The target is a helix-turn-helix domain-containing protein from Treponema. The site addressed by the antibody Fv described here spanned several short helices and their connecting loops in the N-terminal half of the protein.

Target sequence: MSFRENLKDELTFQDMTVKELANKTGISKHTIDHYLTTNGSQPQVELAVRIAKALNVTVEYLVLGKATSELSDQSKNRISTIKKIERLPENDFNFIERIVNNLEK

Starting Fv: VH: QITLKESGPTLVKPTQTLTLTCTVSGFSLTKYDVHWIRQPPGKALEWLGVIDDDGVKHYNAAFMSRLTITKDNSKNQVVLTMNNMDPVDTATYYCARSDESSDSAEYWGQGTLVTVSS VL: DIQMTQSPSSLSASVGDRVTITCKASQDVDFFLAWYQQKPGKAPKLLIYDATNRATGVPDRFSGSGYGTDFTFTISSLQPEDIATYFCQQSILMPLTFGQGTKLEIK

Backbone model:
């Protein structure tokens, strides 16, 4: 999917309006509307970073989108596992960290 | 017929607060953004800030510490307040409307010259 | 902030001449650039928006071109009523910023 489609999908997912994105980024609403309506349009790198930060996603996600994350069931499983590890109590996290460090060798 | 008109004092002493009112006609402040822009004599235009249709404000960082923009949709008024005026703030002050889909200002007020002198 | 630099700062030309003014942005502004005309004692008037589009009622002799950082404003055949100062303005990112202006005179 294109940057335009990925941005549109993310705005819909977060229930965020173009106006709210413009306010968060300092990018004009007219500029963001252009990126959402013109096929093949992409923001320059600095603006892409502002947009990604405002949406709490990566520039890579906005460019490559869901298609990259959906290409691998193994990758989805790894991401889910990492999120579970992040939520662990500190003692349990430290235990997992030691296991990972030993296996990485 | 779309109009904007700036009103307020034309002479302000250093350190005083400037208050300018932009009175609009022919459009609703609930649908359009209004910008404040100034022009020192013989110099470039300077964008001061904008208040959007929902009342959200953006200010130029150079003026942010002493600038306030507010509006009253029912009175068709947008108000600029600028604290701690200095002679370098002498300029013609304009309010202008951009379209909801563009930041280009198609409609401008006639402007009001504000002189700051000691 | 995006700096807008115009060239030349002033220009003198004869009626009928082709006039060209340039505007350079300090960073990429895509096509989000406008041109304004300001006559002495009056507010600016929008001539060109989005780099190339004439505003309503603007004569065909006024045109704009460019993309990215380098923009050109052209008057194809100068008329006496075109005596004014001309400004570019970027609209991609706040704060909105203007060029310093090009003062056009008839010789």
């Amino acid at each position: 999917m294109s940057f335009r489609e990925n941005l549109k999908d993310e705005l819909t997912f977060q229930d965020m309006t173009v106006k709210e994105l413009a306010n968060k980024t300092g990018i004009s609403k007219h500029t963001i509307d252009h990126y959402l309506t013109t096929n093949g349009s992409q923001p320059q790198v600095e603006l892409a970073v502002r947009i990604a930060k405002a949406l709490n996603v990566t520039v890579e996600y906005l460019v490559l989108g869901k298609a990259t994350s959906e290409l691998s069931d193994q990758s989805k499983n790894r991401i889910s596992t990492i999120k579970k590890i992040e939520r662990l109590p500190e003692n349990d996290f430290n235990f997992i960290e030691r296991i990972v460090n030993n296996l990485e060798k | 017929q779309i109009t904007l008109k700036e009103s307020g004092p034309t002479l302000v002493k250093p350190t005083q607060t400037l208050t300018l009112t932009c009175t609009v006609s022919g459009f609703s402040l609930t649908k359009y953004d209004v910008h404040w822009i100034r022009q020192p004599p013989g110099k470039a235009l300077e964008w001061l800030g904008v208040i959007d249709d929902d009342g959200v404000k953006h200010y130029n960082a150079a003026f942010m510490s002493r600038l306030t923009i507010t509006k009253d949709n029912s009175k068709n008024q947008v108000v600029l307040t600028m604290n701690n005026m200095d002679p370098v703030d002498t300029a013609t002050y304009y309010c202008a409307r951009s379209d909801e889909s563009s930041d280009s200002a198609e409609y401008w007020g006639q402007g009001t010259l504000v002189t700051v002198s000691s | 902030d995006i700096q807008m630099t115009q060239s030349p700062s002033s220009l003198s030309a004869s009626v009928g001449d082709r006039v060209t003014i340039t505007c350079k942005a300090s960073q990429d502004v895509d096509f989000f650039l406008a041109w304004y005309q300001q006559k002495p004692g009056k507010a600016p008037k929008l001539l060109i928006y989005d780099a190339t589009n004439r505003a309503t009622g603007v004569p065909d002799r006024f045109s704009g071109s460019g993309y990215g950082t380098d923009f050109t404003f052209t008057i194809s055949s100068l008329q006496p009523e075109d005596i004014a100062t001309y400004f570019c303005q970027q609209s991609i990112l706040m704060p909105l910023t203007f060029g310093q202006g090009t003062k056009l005179e008839i010789k």

All structures and binding effects below were predicted by computation, not measured. Residues are numbered sequentially along each chain.

In the starting model, heavy-chain Asp52, Asp53 and Asp54 of CDR-H2 formed salt bridges with target Lys19. CDR-L3 made backbone hydrogen bonds with the target loop at Gly26 and Ser28, while aromatic residues of CDR-L1 lay against the following helix. Each mutant was built on the running best, initially this design, and compared with it.

Light-chain Phe32→Leu + Leu93→Gln altered a CDR-L1 ring that rested on target His30, Thr31 and His34 and a CDR-L3 leucine that touched target Ile27 and Arg50. The mutant ranked worse and was dropped. No reliable binding geometry emerged, so reduced nonpolar packing at either position remained only a plausible cause.

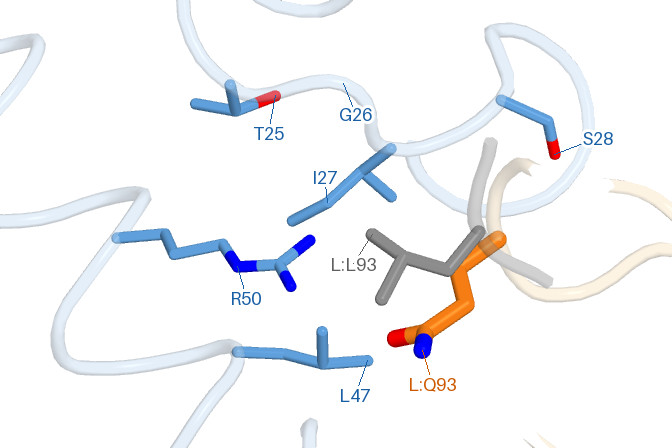
Light-chain Leu93→Gln, with the old side chain in gray, the new one in orange and target residues, including Ile27, Leu47 and Arg50, in blue. Dashes in these pictures mark polar contacts in a single prediction; the description keeps to bonds found in a majority of the models.

Light-chain Ile92→Gly removed a CDR-L3 side chain lying against target Thr31 and Leu47, at a residue whose backbone paired with that of target Ser28. The edit was predicted to destabilize the complex greatly and was rejected. The Fv could not be placed with confidence. Glycine probably both emptied a hydrophobic contact and loosened the backbone needed for pairing.

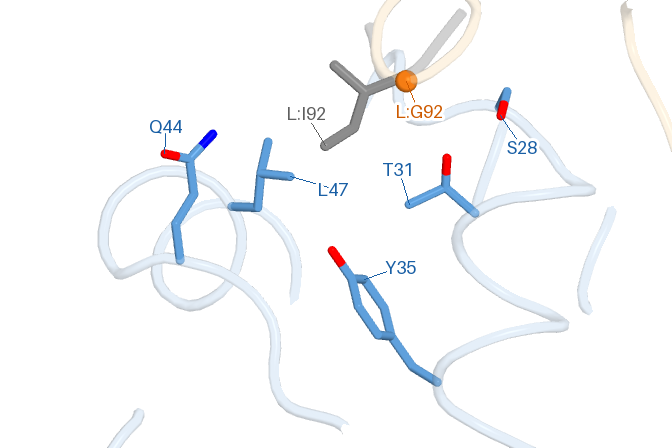
Light-chain Ile92→Gly beside target Ser28, Thr31 and Leu47.

Heavy-chain Asp53→Lys + Asp54→Glu, combined with light-chain Phe31→Trp, changed two partners of target Lys19 and a CDR-L1 ring on target His34. This mutant came out far behind in the prediction and was discarded. Its contacts could not be assigned reliably. A lysine facing target Lys19 would be expected to repel it, although the longer glutamate or bulkier tryptophan may also have fitted poorly.

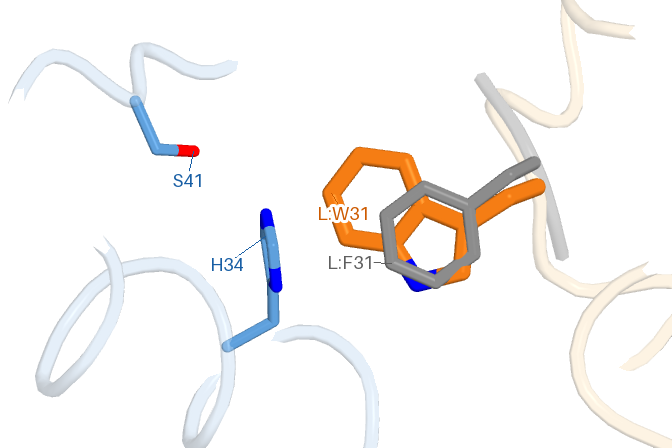
Light-chain Phe31→Trp with target His34 and Ser41.

Light-chain Asp30→Glu + Leu93→Met replaced a CDR-L1 aspartate that only grazed target Tyr35 and the leucine on target Ile27 and Arg50. The mutant was predicted to bind much more tightly and became the running best. Light-chain Glu30 lay against target Tyr35 and Gln44, hydrogen-bonding to the former and to the backbone of the latter, while Met93 contacted target Leu47 and Arg50. The light-chain Ile92 backbone gained a hydrogen bond to target Thr31, although packing was lost between heavy-chain Val56 and target Asn23 and between light-chain Asp50 and target His30. Glutamate's extra reach and methionine's flexibility may both have helped, but neither edit was tested alone.

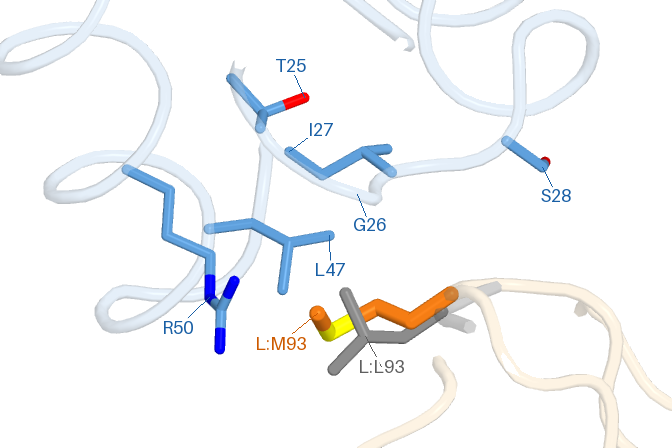
Light-chain Leu93→Met near target Ile27, Leu47 and Arg50.

Heavy-chain His58→Met was next combined with light-chain Glu30→Asp + Met94→His. The CDR-H2 histidine had hydrogen-bonded to target Asn23, the glutamate to target Tyr35 and Gln44, and the CDR-L3 methionine, through its backbone, to target Gly26. The combination ranked worse and was not kept. Heavy-chain Met58 still touched target Asn23 and light-chain His94 preserved the backbone bond, but Asp30 scarcely reached target Tyr35. Shortening the acidic side chain was therefore a likely cost.

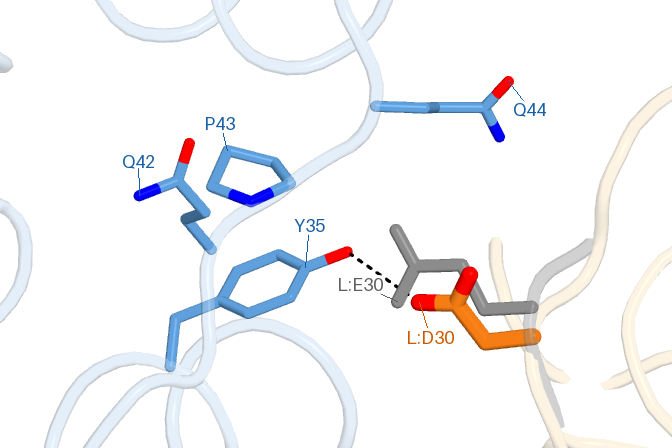
Light-chain Glu30→Asp with target Tyr35 and Gln44.

Heavy-chain His58→Met was then made alone, again replacing the histidine bonded to target Asn23. It came out ahead in the prediction and was carried forward, which pointed to the light-chain edits as the preceding mutant's liability. The methionine only brushed target Ala22 and Asn23, while heavy-chain Asp52 gained packing against target Lys19. These small changes did not clearly explain the improvement.

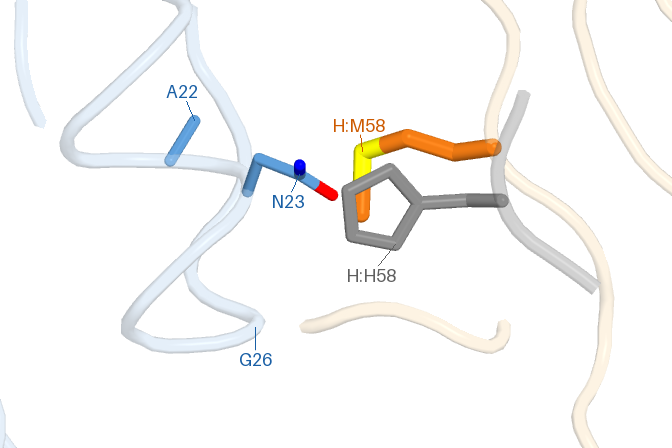
Heavy-chain His58→Met beside target Ala22, Asn23 and Gly26.

Heavy-chain Ser102→Ala + Asp103→Phe in CDR-H3 accompanied light-chain Phe31→Arg. The serine had skimmed target His30, the aspartate had hydrogen-bonded to target Ser28, and the light-chain ring had rested on target His34. Binding was predicted to be weaker, and the running best stood. Heavy-chain Ala102 remained marginal, Phe103 traded the hydrogen bond for packing against target Ser28 and His30, and light-chain Arg31 stayed on target His34. Losing the polar bond or the light-chain ring could have been responsible, though other light-chain contacts also shifted.

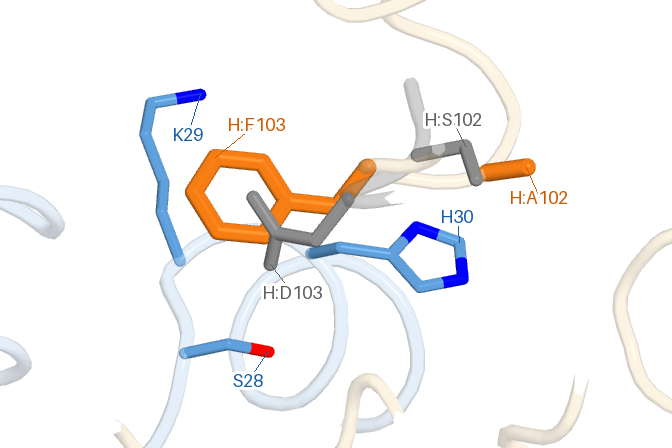
Heavy-chain Ser102→Ala + Asp103→Phe with target Ser28, Lys29 and His30.

Heavy-chain Asp99→Met was paired with light-chain Asp50→Lys + Ser91→Val. The CDR-H3 aspartate had no persistent target contact, the CDR-L2 aspartate grazed target His30, and the CDR-L3 serine made backbone hydrogen bonds to target Ser28 and Thr31. Together the edits were predicted to stabilize the complex, and all three entered the running best. Heavy-chain Met99 lightly touched target His30, light-chain Val91 only brushed target Ser28 and Thr31, and Lys50 had no lasting partner. The contacts thus did not account for the gain; removing acidic groups that were costly to desolvate was one possibility.

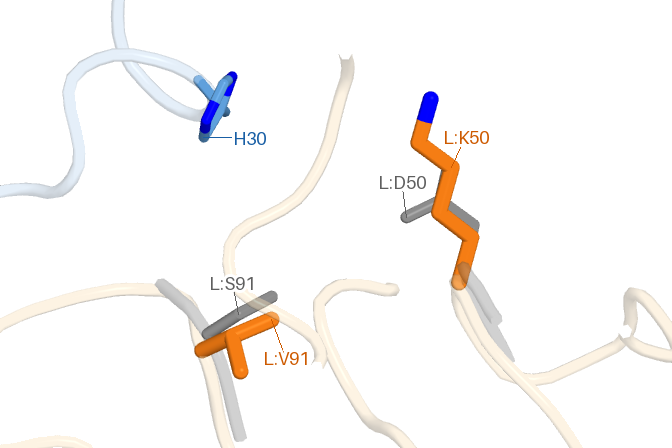
Light-chain Asp50→Lys + Ser91→Val near target His30.

Heavy-chain Met58→Phe replaced a side chain that by then lay on target Gly26. The mutant ranked about the same, so methionine was retained. The ring contacted both target Asn23 and Gly26, suggesting room for a larger residue but little reward for filling it.

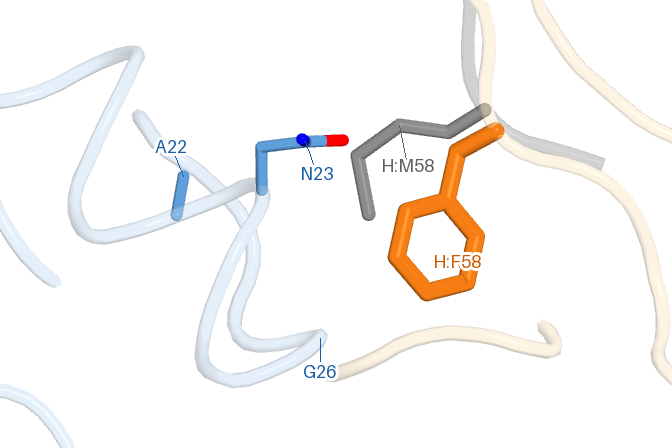
Heavy-chain Met58→Phe with target Ala22, Asn23 and Gly26.

Heavy-chain Glu100→Arg + light-chain Glu30→Gln changed a CDR-H3 residue at the fringe of target His30 and the glutamate bonded to target Tyr35 and Gln44. Predicted binding was essentially unchanged, and neither edit was adopted. The arginine remained peripheral, while the glutamine hydrogen-bonded to target Tyr35, Ser41 and the Gln42 backbone. Length and hydrogen bonding thus appeared to matter more than charge at light-chain position 30.

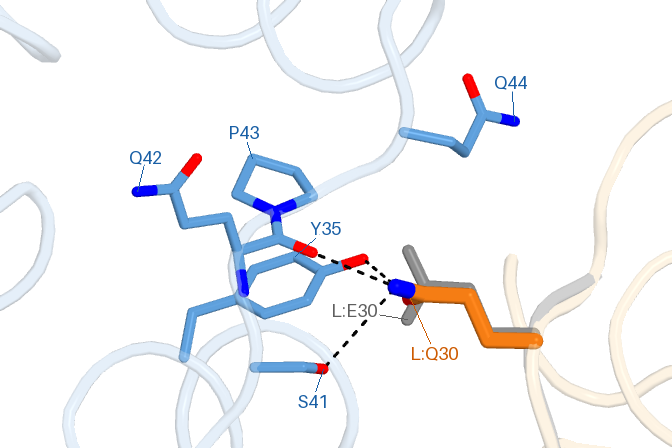
Light-chain Glu30→Gln among target Tyr35, Ser41, Gln42 and Gln44.

Heavy-chain Ser101→Thr added a methyl group to a CDR-H3 residue now in only glancing contact with target His30. It came out level in the prediction and was set aside. Threonine made the same faint contact, presumably burying little additional surface.

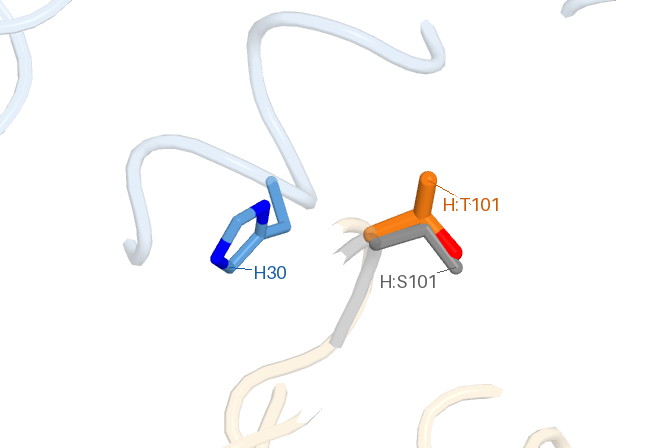
Heavy-chain Ser101→Thr beside target His30.

Light-chain Leu96→Phe enlarged a CDR-L3 residue that had no consistent contact with the target. The ranking hardly moved, and leucine stayed. The ring reached target Ser28, but heavy-chain Asp103 lost its packing against target His30, so the two effects may have cancelled.

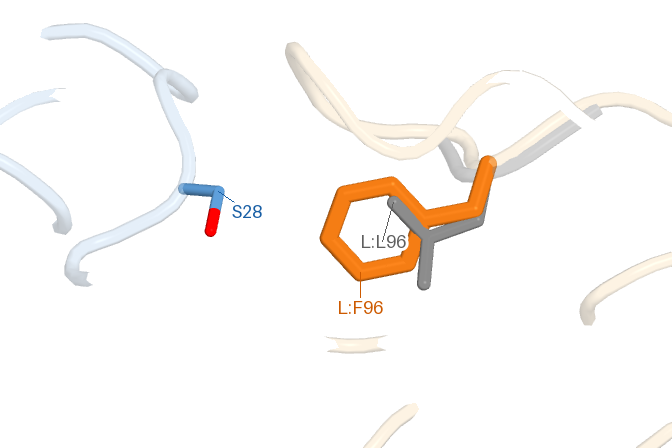
Light-chain Leu96→Phe with target Ser28.

Heavy-chain Asp33→Gly was introduced with light-chain Asp28→Ser + Phe32→Arg. The CDR-H1 aspartate had formed a salt bridge with target Lys29, the CDR-L1 aspartate had engaged target Gln44, and the ring had covered target Thr31 and His34. The mutant was predicted to bind far more weakly and was rejected. Serine preserved the contacts with target Gln44, but glycine lost the salt bridge, and arginine shifted to target His30, bonding to its backbone. The missing charge pair, the missing ring or both probably caused the decline.

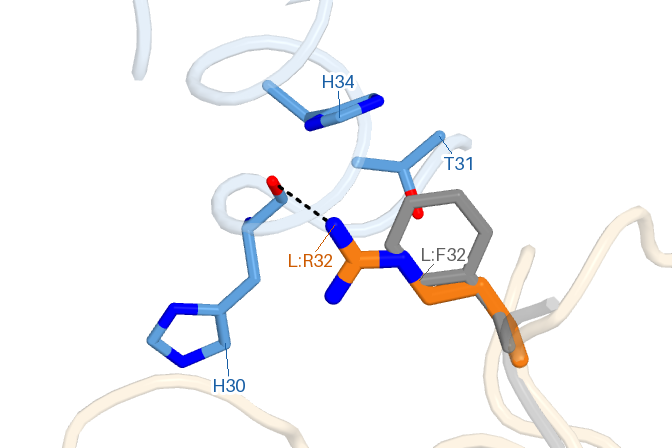
Light-chain Phe32→Arg with target His30, Thr31 and His34.

Heavy-chain Ser102→Asn + Asp103→Tyr replaced the serine skimming target His30 and the aspartate that bonded to target Ser28 and leaned on His30. The pair ranked on a par with the running best and was not kept. Asparagine remained marginal, whereas tyrosine spread over target Ser28, Lys29 and His30. Broader packing may have offset the lost hydrogen bond, which appeared dispensable here.

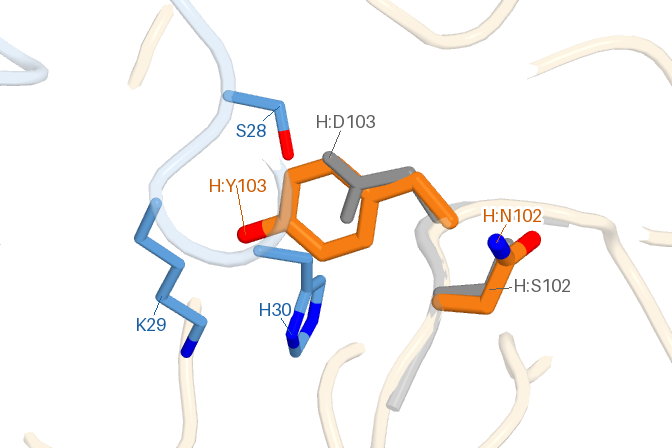
Heavy-chain Ser102→Asn + Asp103→Tyr near target Ser28, Lys29 and His30.

Heavy-chain Ser101→Asp placed a negative charge where serine had grazed target His30. It was predicted neither to stabilize nor to destabilize the complex appreciably, and serine was retained. The contact stayed slight, consistent with a tolerant position at the edge of the interface.

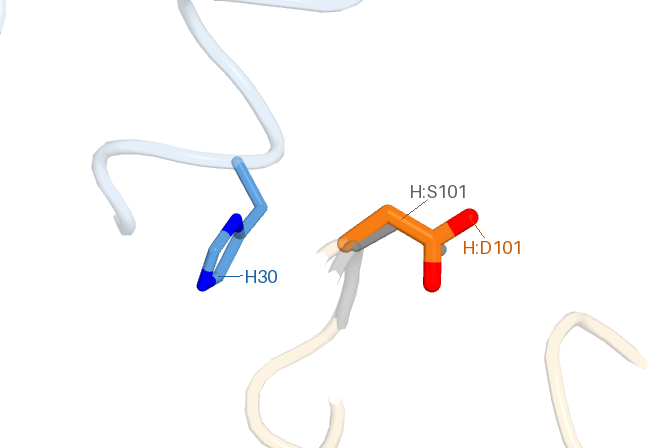
Heavy-chain Ser101→Asp beside target His30.

The best design overall carried heavy-chain His58→Met + Asp99→Met and light-chain Asp30→Glu + Asp50→Lys + Ser91→Val + Leu93→Met. It ranked far better than the start, and its interface was modelled with confidence.

Final Fv: VH: QITLKESGPTLVKPTQTLTLTCTVSGFSLTKYDVHWIRQPPGKALEWLGVIDDDGVKMYNAAFMSRLTITKDNSKNQVVLTMNNMDPVDTATYYCARSMESSDSAEYWGQGTLVTVSS VL: DIQMTQSPSSLSASVGDRVTITCKASQDVEFFLAWYQQKPGKAPKLLIYKATNRATGVPDRFSGSGYGTDFTFTISSLQPEDIATYFCQQVIMMPLTFGQGTKLEIK

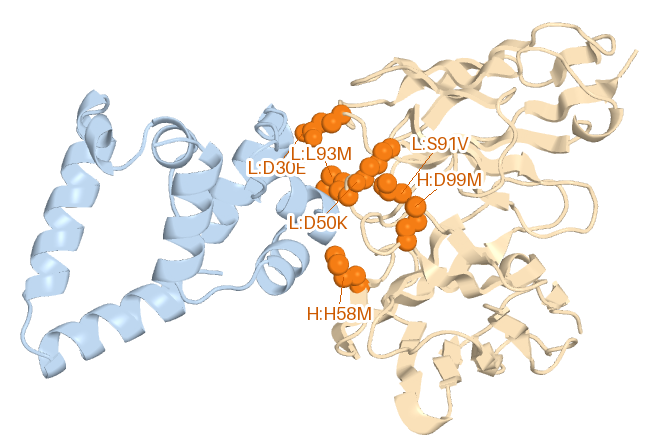
The final complex, with the target in pale blue, the Fv in pale orange and side chains differing from the start as orange spheres.

Taken together, the predictions favored a binder whose light-chain residues 92 and 94 paired with the target backbone at Ser28 and Gly26, with hydrophobic Ile92 seated against target Thr31 and Leu47. Elsewhere in the light chain, they favored a long hydrogen-bonding residue, Glu or Gln, at position 30 to reach target Tyr35, together with methionine at 93 beside target Arg50 and phenylalanines at 31 and 32 against target His34. In the heavy chain, the preferred designs kept aspartates at 33 and 52–54 opposite target Lys29 and Lys19, and had Met or Phe at 58. Heavy-chain Met99 and light-chain Lys50 and Val91 were supported only as a set, while heavy-chain positions 100–103 accepted several replacements without gain. The predictions argued most directly against glycine at light-chain position 92. On the less certain evidence of combined edits, they also disfavored shortening light-chain Glu30, replacing the CDR-L1 phenylalanines, and removing or reversing the negative charges facing the target's lysines.